# A nanobody against ribosomal protein bS6

The target was the bacterial small ribosomal subunit protein bS6.

Target sequence: MRRYETIFIVRPNIAEDEIEAITGKATATIEGDGGIIFRINNWGLKKLAYLIKKESQGYYVYVDYAGVPASVAEIERIFRIDDRVLKYLTVKLSDSCDPEKVKEQLANAEPEAVPDDENIEDEESETANEE

Starting nanobody (both chains are numbered sequentially): DVQLVESGGGLVQPGGSLRLSCAYSGSGVRFLSMDWYRQAPGKERELVAGIALGWGDDADSTNYADSVKGRFTISRDSAKNTVYLQMNSLKPEDTAVYYCNAELIVRGNLENYWGQGTQVTVSS

Modelled complex:
């Protein structure tokens, strides 16, 4: 199996359960072909640098997985025909992936269990929130 | 750690050319998009040009401000992790500090970085 990262951007104002359903179609396709999902990171609503399909914002979802090229082609086809999806991009990280080694590497990295927006407010006046 | 390094600014005569470079580096860093901005004294920062990874099987997507279309070209060399802004037919109104702004994937997180800025001066 190969290592991939897929990012897709959903229209603003799409309910979170709809975003989860879109994500679920993609992960089910990957796992149905024998792939393994390592991480799903909801990067959340972000301002776009330019308009995409007349939207100035989008909801970003990041998926890190092991899979086959056929799964990538199918999930990108699904995204292409879904009007709720503004943009998608897949990057191949490696041609060969040992899922157990990847899981071990991720287990040793900094955990991503809690959103940062509630934990960073003790510095609310700093330039980090400058737009 | 992630670094974003601009270069290529300087003084040039009207009608001249410059090529700005913005190089990104870091362990496990993946390119998503990069924009060039500029800010002249007393003015708001404005978008000049942007480049993003292509949609599906398409080539990279590019866009330009109306004021630079036909004169500026943005491009990317993925082997060198560098985005270029080729600026031709430069005018005094192009005088500004130019900044690159990158959206990078760093260990599964989307992170935004600004370069330090490089001065472009178009004057006789």
């Amino acid at each position: 199996m190969r290592r991939y990262e897929t990012i897709f951007i959903v229209r603003p104002n799409i309910a979170e359960d709809e975003i989860e359903a879109i994500t679920g179609k993609a992960t089910a396709t990957i796992e149905g072909d024998g792939g393994i999902i390592f991480r799903i990171n909801n990067w959340g609503l972000k301002k776009l640098a330019y308009l995409i399909k007349k939207e100035s914002q989008g909801y970003y979802v990041y998926v890190d997985y092991a899979g086959v090229p056929a799964s990538v082609a199918e999930i990108e086809r699904i995204f292409r025909i879904d009007d709720r999806v503004l943009k998608y991009l897949t990057v191949k990280l490696s041609d060969s992936c040992d899922p157990e080694k990847v899981k071990e590497q991720l287990a040793n990295a900094e955990p991503e269990a809690v959103p940062d927006d509630e934990n960073i407010e003790d510095e609310e006046s700093e330039t980090a929130n400058e737009e | 750690d992630v670094q974003l390094v601009e270069s290529g600014g300087g003084l040039v005569q009207p009608g001249g050319s410059l090529r700005l470079s913005c190089a990104y580096s870091g362990s496990g860093v993946r390119f998503l998009s990069m924009d060039w901005y500029r800010q002249a004294p007393g003015k708001e920062r404005e978008l000049v040009a942007g480049i993003a990874l292509g949609w599906g099987d398409d080539a990279d997507s590019t866009n330009y401000a109306d004021s630079v279309k036909g004169r500026f070209t943005i491009s990317r060399d993925s082997a060198k992790n560098t985005v270029y802004l080729q600026m031709n037919s430069l005018k005094p109104e192009d005088t500004a500090v130019y900044y690159c702004n990158a959206e990078l994937i760093v260990r599964g997180n989307l992170e935004n970085y600004w370069g330090q800025g490089t001065q472009v001066t178009v004057s006789s």

All structures were computer models, and every effect on binding was predicted from them, not measured.

## The CDR3 and CDR2 loops

The first trial, Ile105→Leu/Gly108→Val in CDR3, loosened the binder's predicted hold relative to the starting design. Ile105 had rested against the target's Ile7 and Trp43, while the backbone of Gly108 hydrogen-bonded to target Asn41 and Trp43. The variant could not be placed reliably, so its contacts were unknown and neither edit could be singled out.

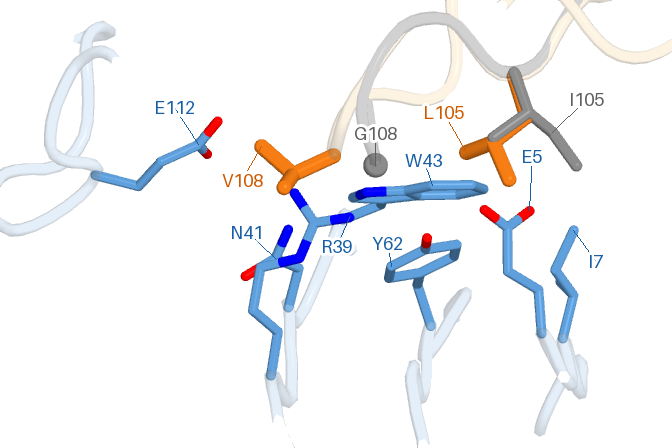
Ile105→Leu/Gly108→Val laid onto the earlier pose near target Ile7, Asn41 and Trp43, with old side chains gray, new ones orange and target residues blue. Only one of the repeated predictions is pictured each time, with dashes for its possible hydrogen bonds; some don't hold up in repeat predictions, and the text doesn't count them.

Relative to the starting design, Arg107→Asp made the nanobody an equivalent binder in the prediction. Arg107 had hydrogen-bonded through its backbone to the target's Arg39, whereas aspartate formed a salt bridge with that residue. The charge pair brought no evident gain, perhaps because it was offset by the cost of shedding water, and arginine stayed.

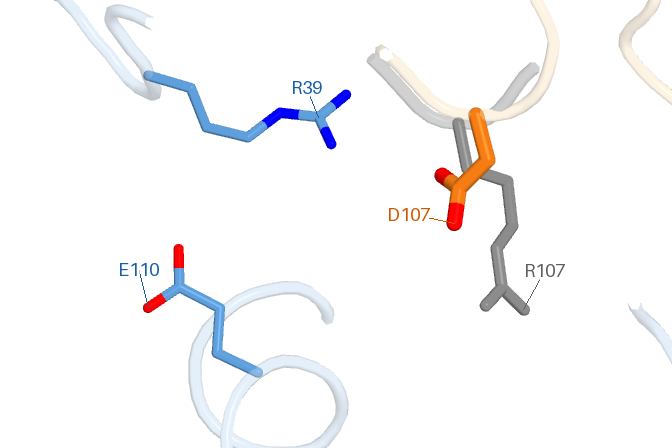
Arg107→Asp with target Arg39 and Glu110.

The Gly54→Val variant, altered in CDR2, was also expected to bind about as well as the starting design. Glycine had only grazed the target's Leu89, and valine leaned on target Tyr50. However, the binder shifted, separating its Ile105 from target Ile7 and its Leu110 from target Tyr60. The gain and losses may have cancelled, and glycine was kept.

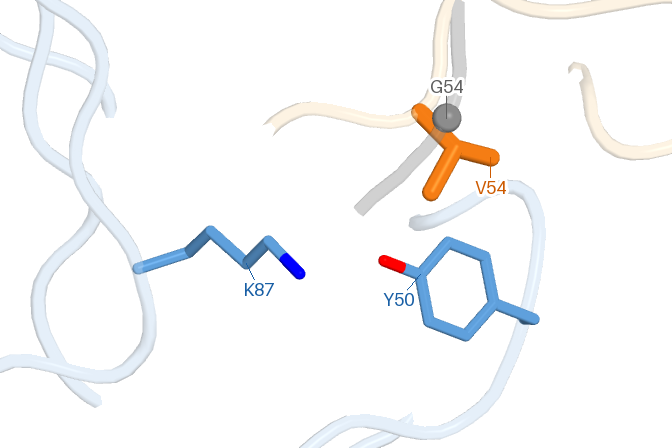
Gly54→Val with target Tyr50 and Lys87, the old binder laid onto the new pose.

Trp55→Phe/Arg107→Glu tightened the predicted hold, and this variant became the best design so far. In CDR2, Trp55 had lain against the target's Lys87 and Tyr88. Phenylalanine kept those contacts and also reached Ile7, Ile9 and Leu89, while Glu107 preserved the backbone bond to target Arg39. A smaller, wholly nonpolar ring plausibly fitted this aliphatic patch better, although the edits were not tested separately.

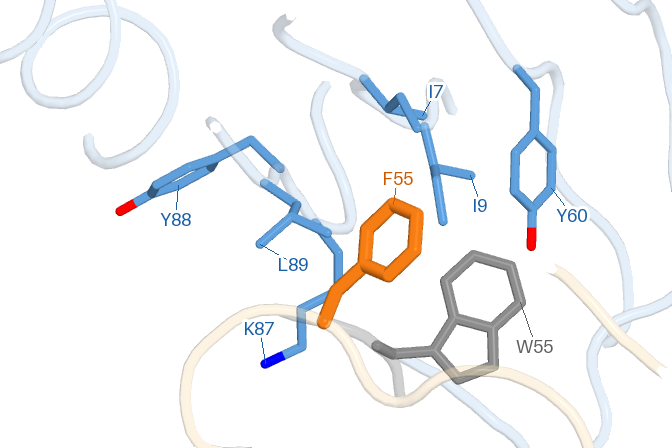
Trp55→Phe among target Ile7, Ile9, Lys87, Tyr88 and Leu89, the old binder laid onto the new pose.

## Position 30 and the charged contacts

Relative to the best design so far, Arg30→Ile/Glu107→Asp gave a far poorer predicted binder. In that design, Arg30 of CDR1 formed a salt bridge with the target's Glu5, and Glu107 bonded through its backbone to target Arg39. No dependable pose emerged for the variant. Aspartate at 107 had been tolerated earlier, which cast suspicion on the loss of arginine.

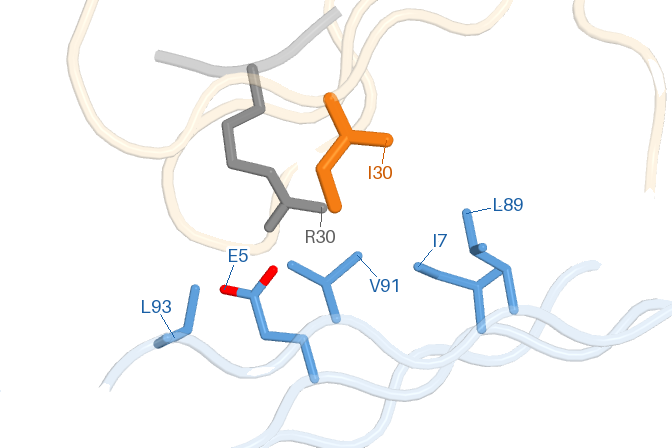
Arg30→Ile with target Glu5, Val91 and Leu93.

The Arg30→Leu/Ile105→Leu variant was likewise predicted to bind far more weakly than the best design so far. It removed the charge that paired with the target's Glu5 and reshaped the side chain lying on target Trp43. Its position on the target was again uncertain, and either edit could have contributed.

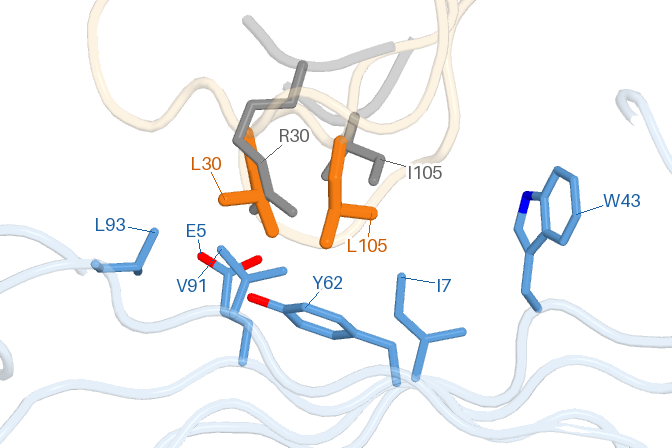
Arg30→Leu/Ile105→Leu with target Glu5, Trp43, Tyr62 and Leu93.

Phe55→Tyr/Asp58→Glu, both in CDR2, left the predicted hold about as it was. Tyrosine stayed against the target's Lys87 and Tyr88 but lost Ile7, Ile9 and Leu89. Asp58 had made a hydrogen bond to target Tyr50 and a salt bridge with Lys87, whereas the longer glutamate found no lasting partner. Elsewhere, the binder's Arg30 met target Leu93 and its Leu110 left target Lys46. The contacts did not explain why these losses cost so little, and neither edit was adopted.

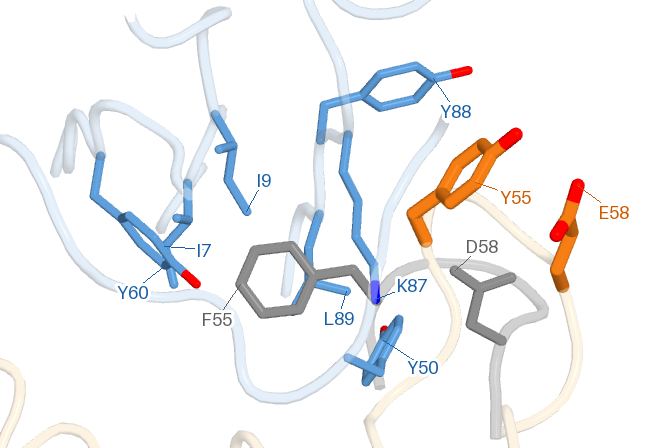
Phe55→Tyr/Asp58→Glu with target Ile7, Ile9, Tyr50, Lys87 and Tyr88.

Arg30→Val alone made the nanobody a poorer predicted binder than the best design so far. Valine could not replace the salt bridge to the target's Glu5, and the model gave no trustworthy placement. Together with the isoleucine and leucine variants, this suggested that the site preferred a long, positively charged side chain to a purely hydrophobic one.

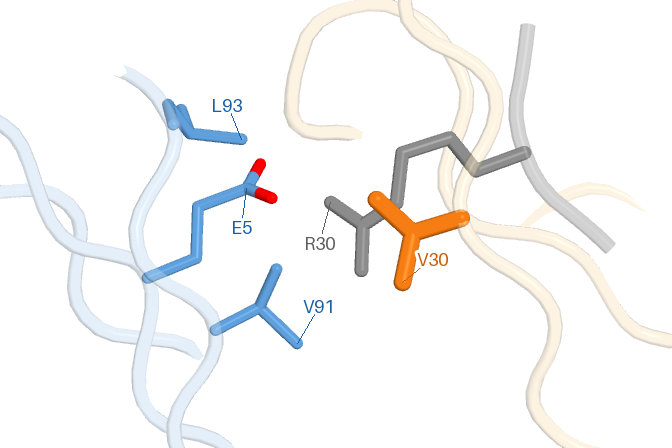
Arg30→Val with target Glu5, Val91 and Leu93.

## Glycines beside the target's strands

The Gly56→Ser variant was predicted to bind more tightly, and it became the best design so far. This CDR2 glycine had merely brushed the target's Tyr88 and Leu89. Serine settled against Tyr88, with a hydrogen bond between the two backbones and further hydrogen bonding to the tyrosine's main chain. A small polar residue probably suited this spot because it could satisfy exposed backbone groups without crowding them.

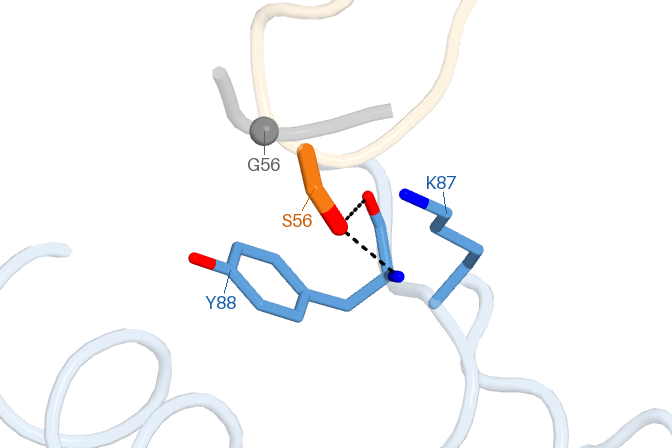
Gly56→Ser with target Lys87 and Tyr88.

Gly108→Tyr loosened the predicted hold and was dropped. The backbone bonds to the target's Asn41 and Trp43 survived, and the new ring lay against Arg39 and Tyr62. Yet the binder moved: its Leu110 gained target Tyr60, but its Phe55 left target Ile7 and Ile9, and its Ser56 lost the backbone-to-backbone bond with target Tyr88. Bulk in CDR3 seemed to have been accommodated at the expense of CDR2.

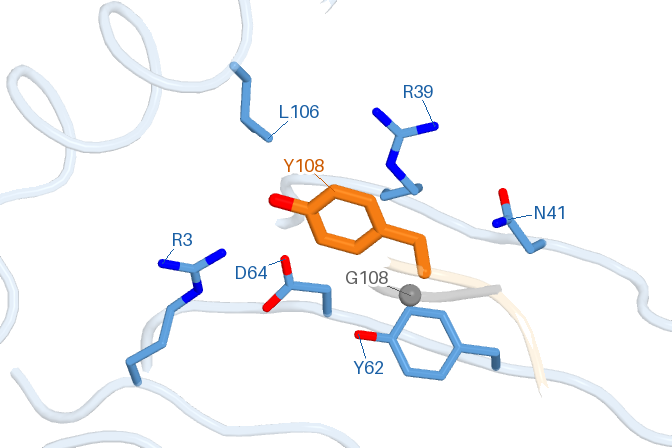
Gly108→Tyr with target Arg39, Asn41 and Tyr62.

## Around Trp43, Tyr60 and Leu89 of the target

Leu32→Phe/Glu107→Ser made the nanobody a better predicted binder, and both edits passed into the best design so far. In CDR1, Leu32 had scarcely reached the target's Tyr60, whereas phenylalanine nestled against both Trp43 and Tyr60. Ser107 kept the backbone bond to target Arg39. As the pose adjusted, the binder's Phe55 met target Tyr60, and its Asp58 and Asn109 hydrogen-bonded to target Tyr50 and Asn41, respectively. Aromatic packing was a plausible source of the gain, but a contribution from serine could not be excluded.

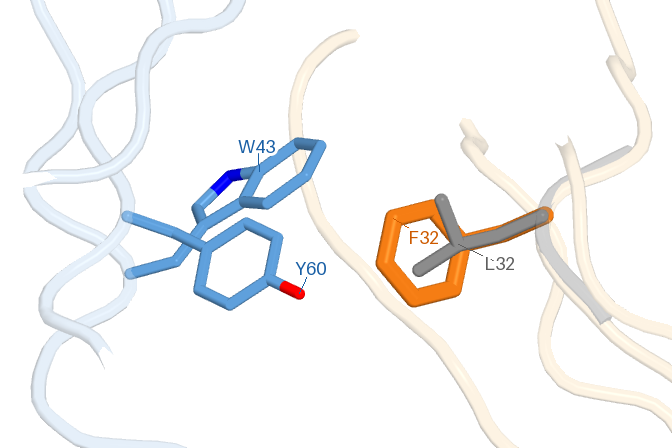
Leu32→Phe with target Trp43 and Tyr60, the old binder laid onto the new pose.

The Phe31→Lys/Leu53→Thr variant was expected to bind far more weakly than the best design so far. Phe31 in CDR1 had made no persistent contact with the target, while Leu53 in CDR2 had rested on target Leu89. The variant's binding mode was unresolved. A shorter, polar threonine may have given up hydrophobic packing, or lysine may have unsettled CDR1.

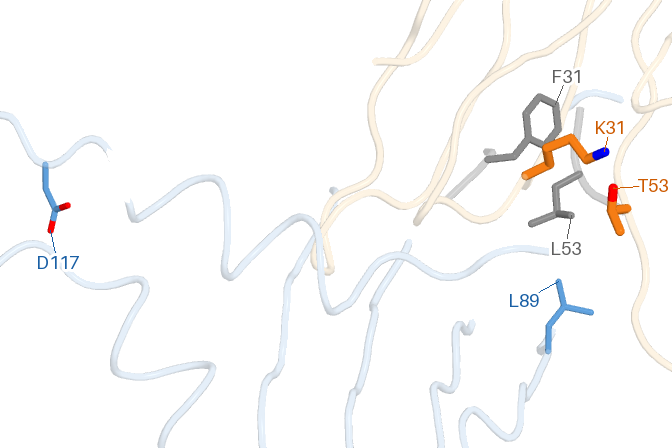
Phe31→Lys/Leu53→Thr with target Leu89 and Asp117.

Ile105→Leu, this time alone, left the predicted hold much looser. Leucine still touched the target's Trp43, as isoleucine had, and even added Tyr62, so the contacts did not account for the loss. Isoleucine branches next to the backbone, and that shape may have mattered to the conformation of CDR3.

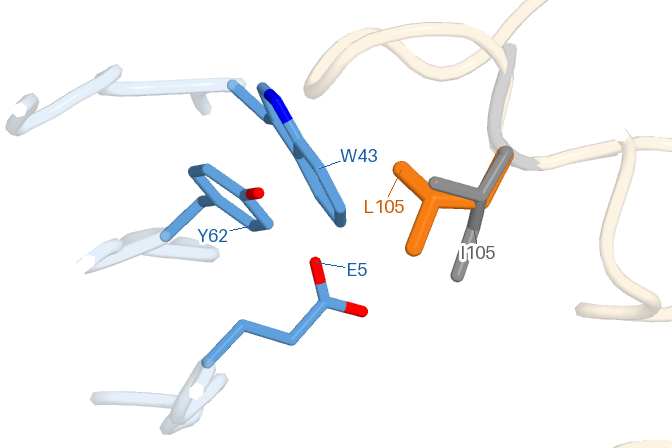
Ile105→Leu with target Glu5, Trp43 and Tyr62, the old binder laid onto the new pose.

Relative to the best design so far, Ser56→Thr/Gly108→Phe gave a far poorer predicted binder. Threonine lay against the target's Tyr88 and kept the bond between backbones, but lacked serine's additional hydrogen bond. Phe108 retained its backbone bonds and spread over target Arg39, Tyr62, Asp64 and Leu106, while the binder shifted and its Ser107 lost the bond to Arg39. As with tyrosine, a ring at 108 accompanied a displaced pose, though threonine may have shared the blame.

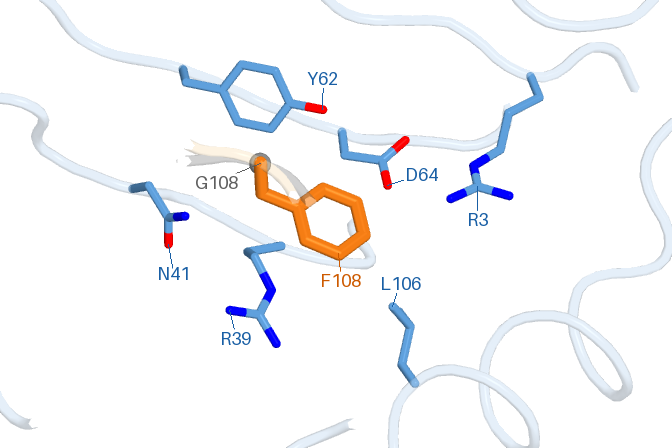
Gly108→Phe with target Arg39, Tyr62, Asp64 and Leu106.

The Phe32→Leu/Ser56→Gly variant, which restored two starting residues, was predicted to bind far more weakly than the best design so far. Leucine lost the packing against the target's Trp43 and Tyr60, and glycine only skimmed Tyr88, without serine's hydrogen bonds. The pose also moved, parting the binder's Phe55 from target Tyr60 and its Asn109 from target Asn41. Since Ser107 remained, it evidently could not sustain the earlier gains by itself.

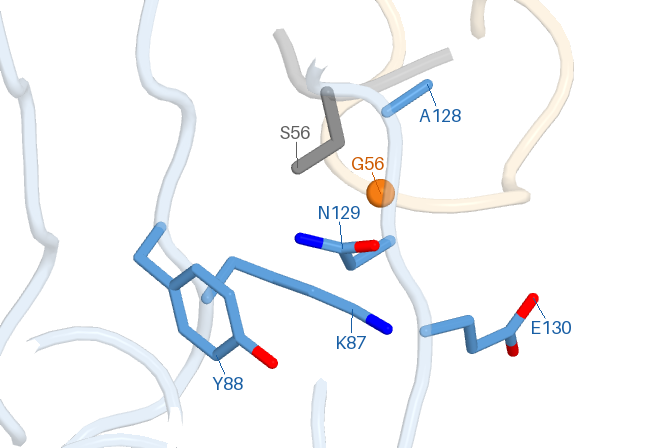
Ser56→Gly with target Lys87 and Tyr88.

Ser27→Asn/Ile105→Val loosened the predicted hold relative to the best design so far. Neither serine nor asparagine at 27, in CDR1, engaged the target consistently, and valine remained against target Trp43. The contacts thus offered no explanation. If position 105 was responsible, both isoleucine's length and its branching may have mattered, since valine and leucine each preserve only one.

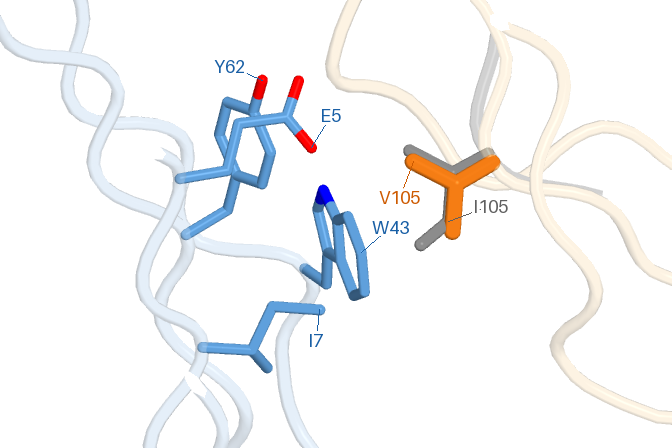
Ile105→Val with target Ile7, Trp43 and Tyr62.

## The interface as a whole

The best design overall carried Leu32→Phe/Trp55→Phe/Gly56→Ser/Arg107→Ser. It was predicted to bind far better than the starting nanobody, although its modelled interface was only moderately certain.

Final sequence: DVQLVESGGGLVQPGGSLRLSCAYSGSGVRFFSMDWYRQAPGKERELVAGIALGFSDDADSTNYADSVKGRFTISRDSAKNTVYLQMNSLKPEDTAVYYCNAELIVSGNLENYWGQGTQVTVSS

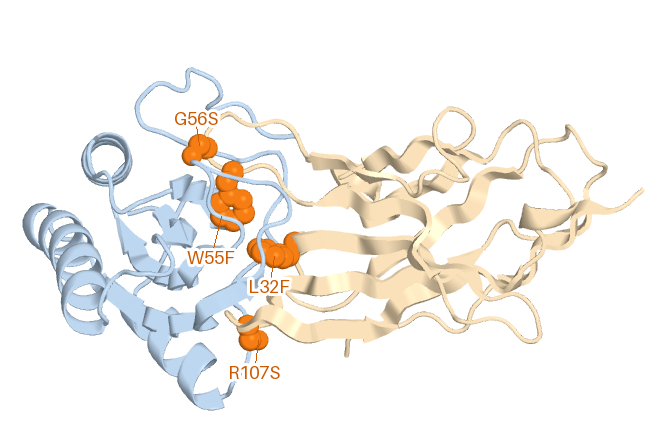
The final complex, with the target pale blue, the binder pale orange and side chains that differ from the start shown as orange spheres.

The predictions favored hydrophobic cover for the target's strands. Phenylalanine at binder position 32 met Trp43 and Tyr60, and phenylalanine at 55 spanned Ile7, Ile9, Tyr60 and Lys87 to Leu89, though a variant with tyrosine there fared similarly. The binder's Leu53 covered target Leu89, and its Ile105 and Leu110 lay against target Trp43.

Around this core, they favored arginine at 30 for the target's Glu5, serine at 56 for the backbone of Tyr88, and glycine at 108 for backbone bonding to Asn41 and Trp43. The binder's Asp58 and Asn109 added polar contacts, while position 107, which mostly worked through its backbone, accepted varied side chains.

The predictions argued against aliphatic replacements for Arg30, bulk at 108, and even conservative substitutes for Ile105. Extra contacts were no reliable advantage when the rest of the binder had to give up its own to make room.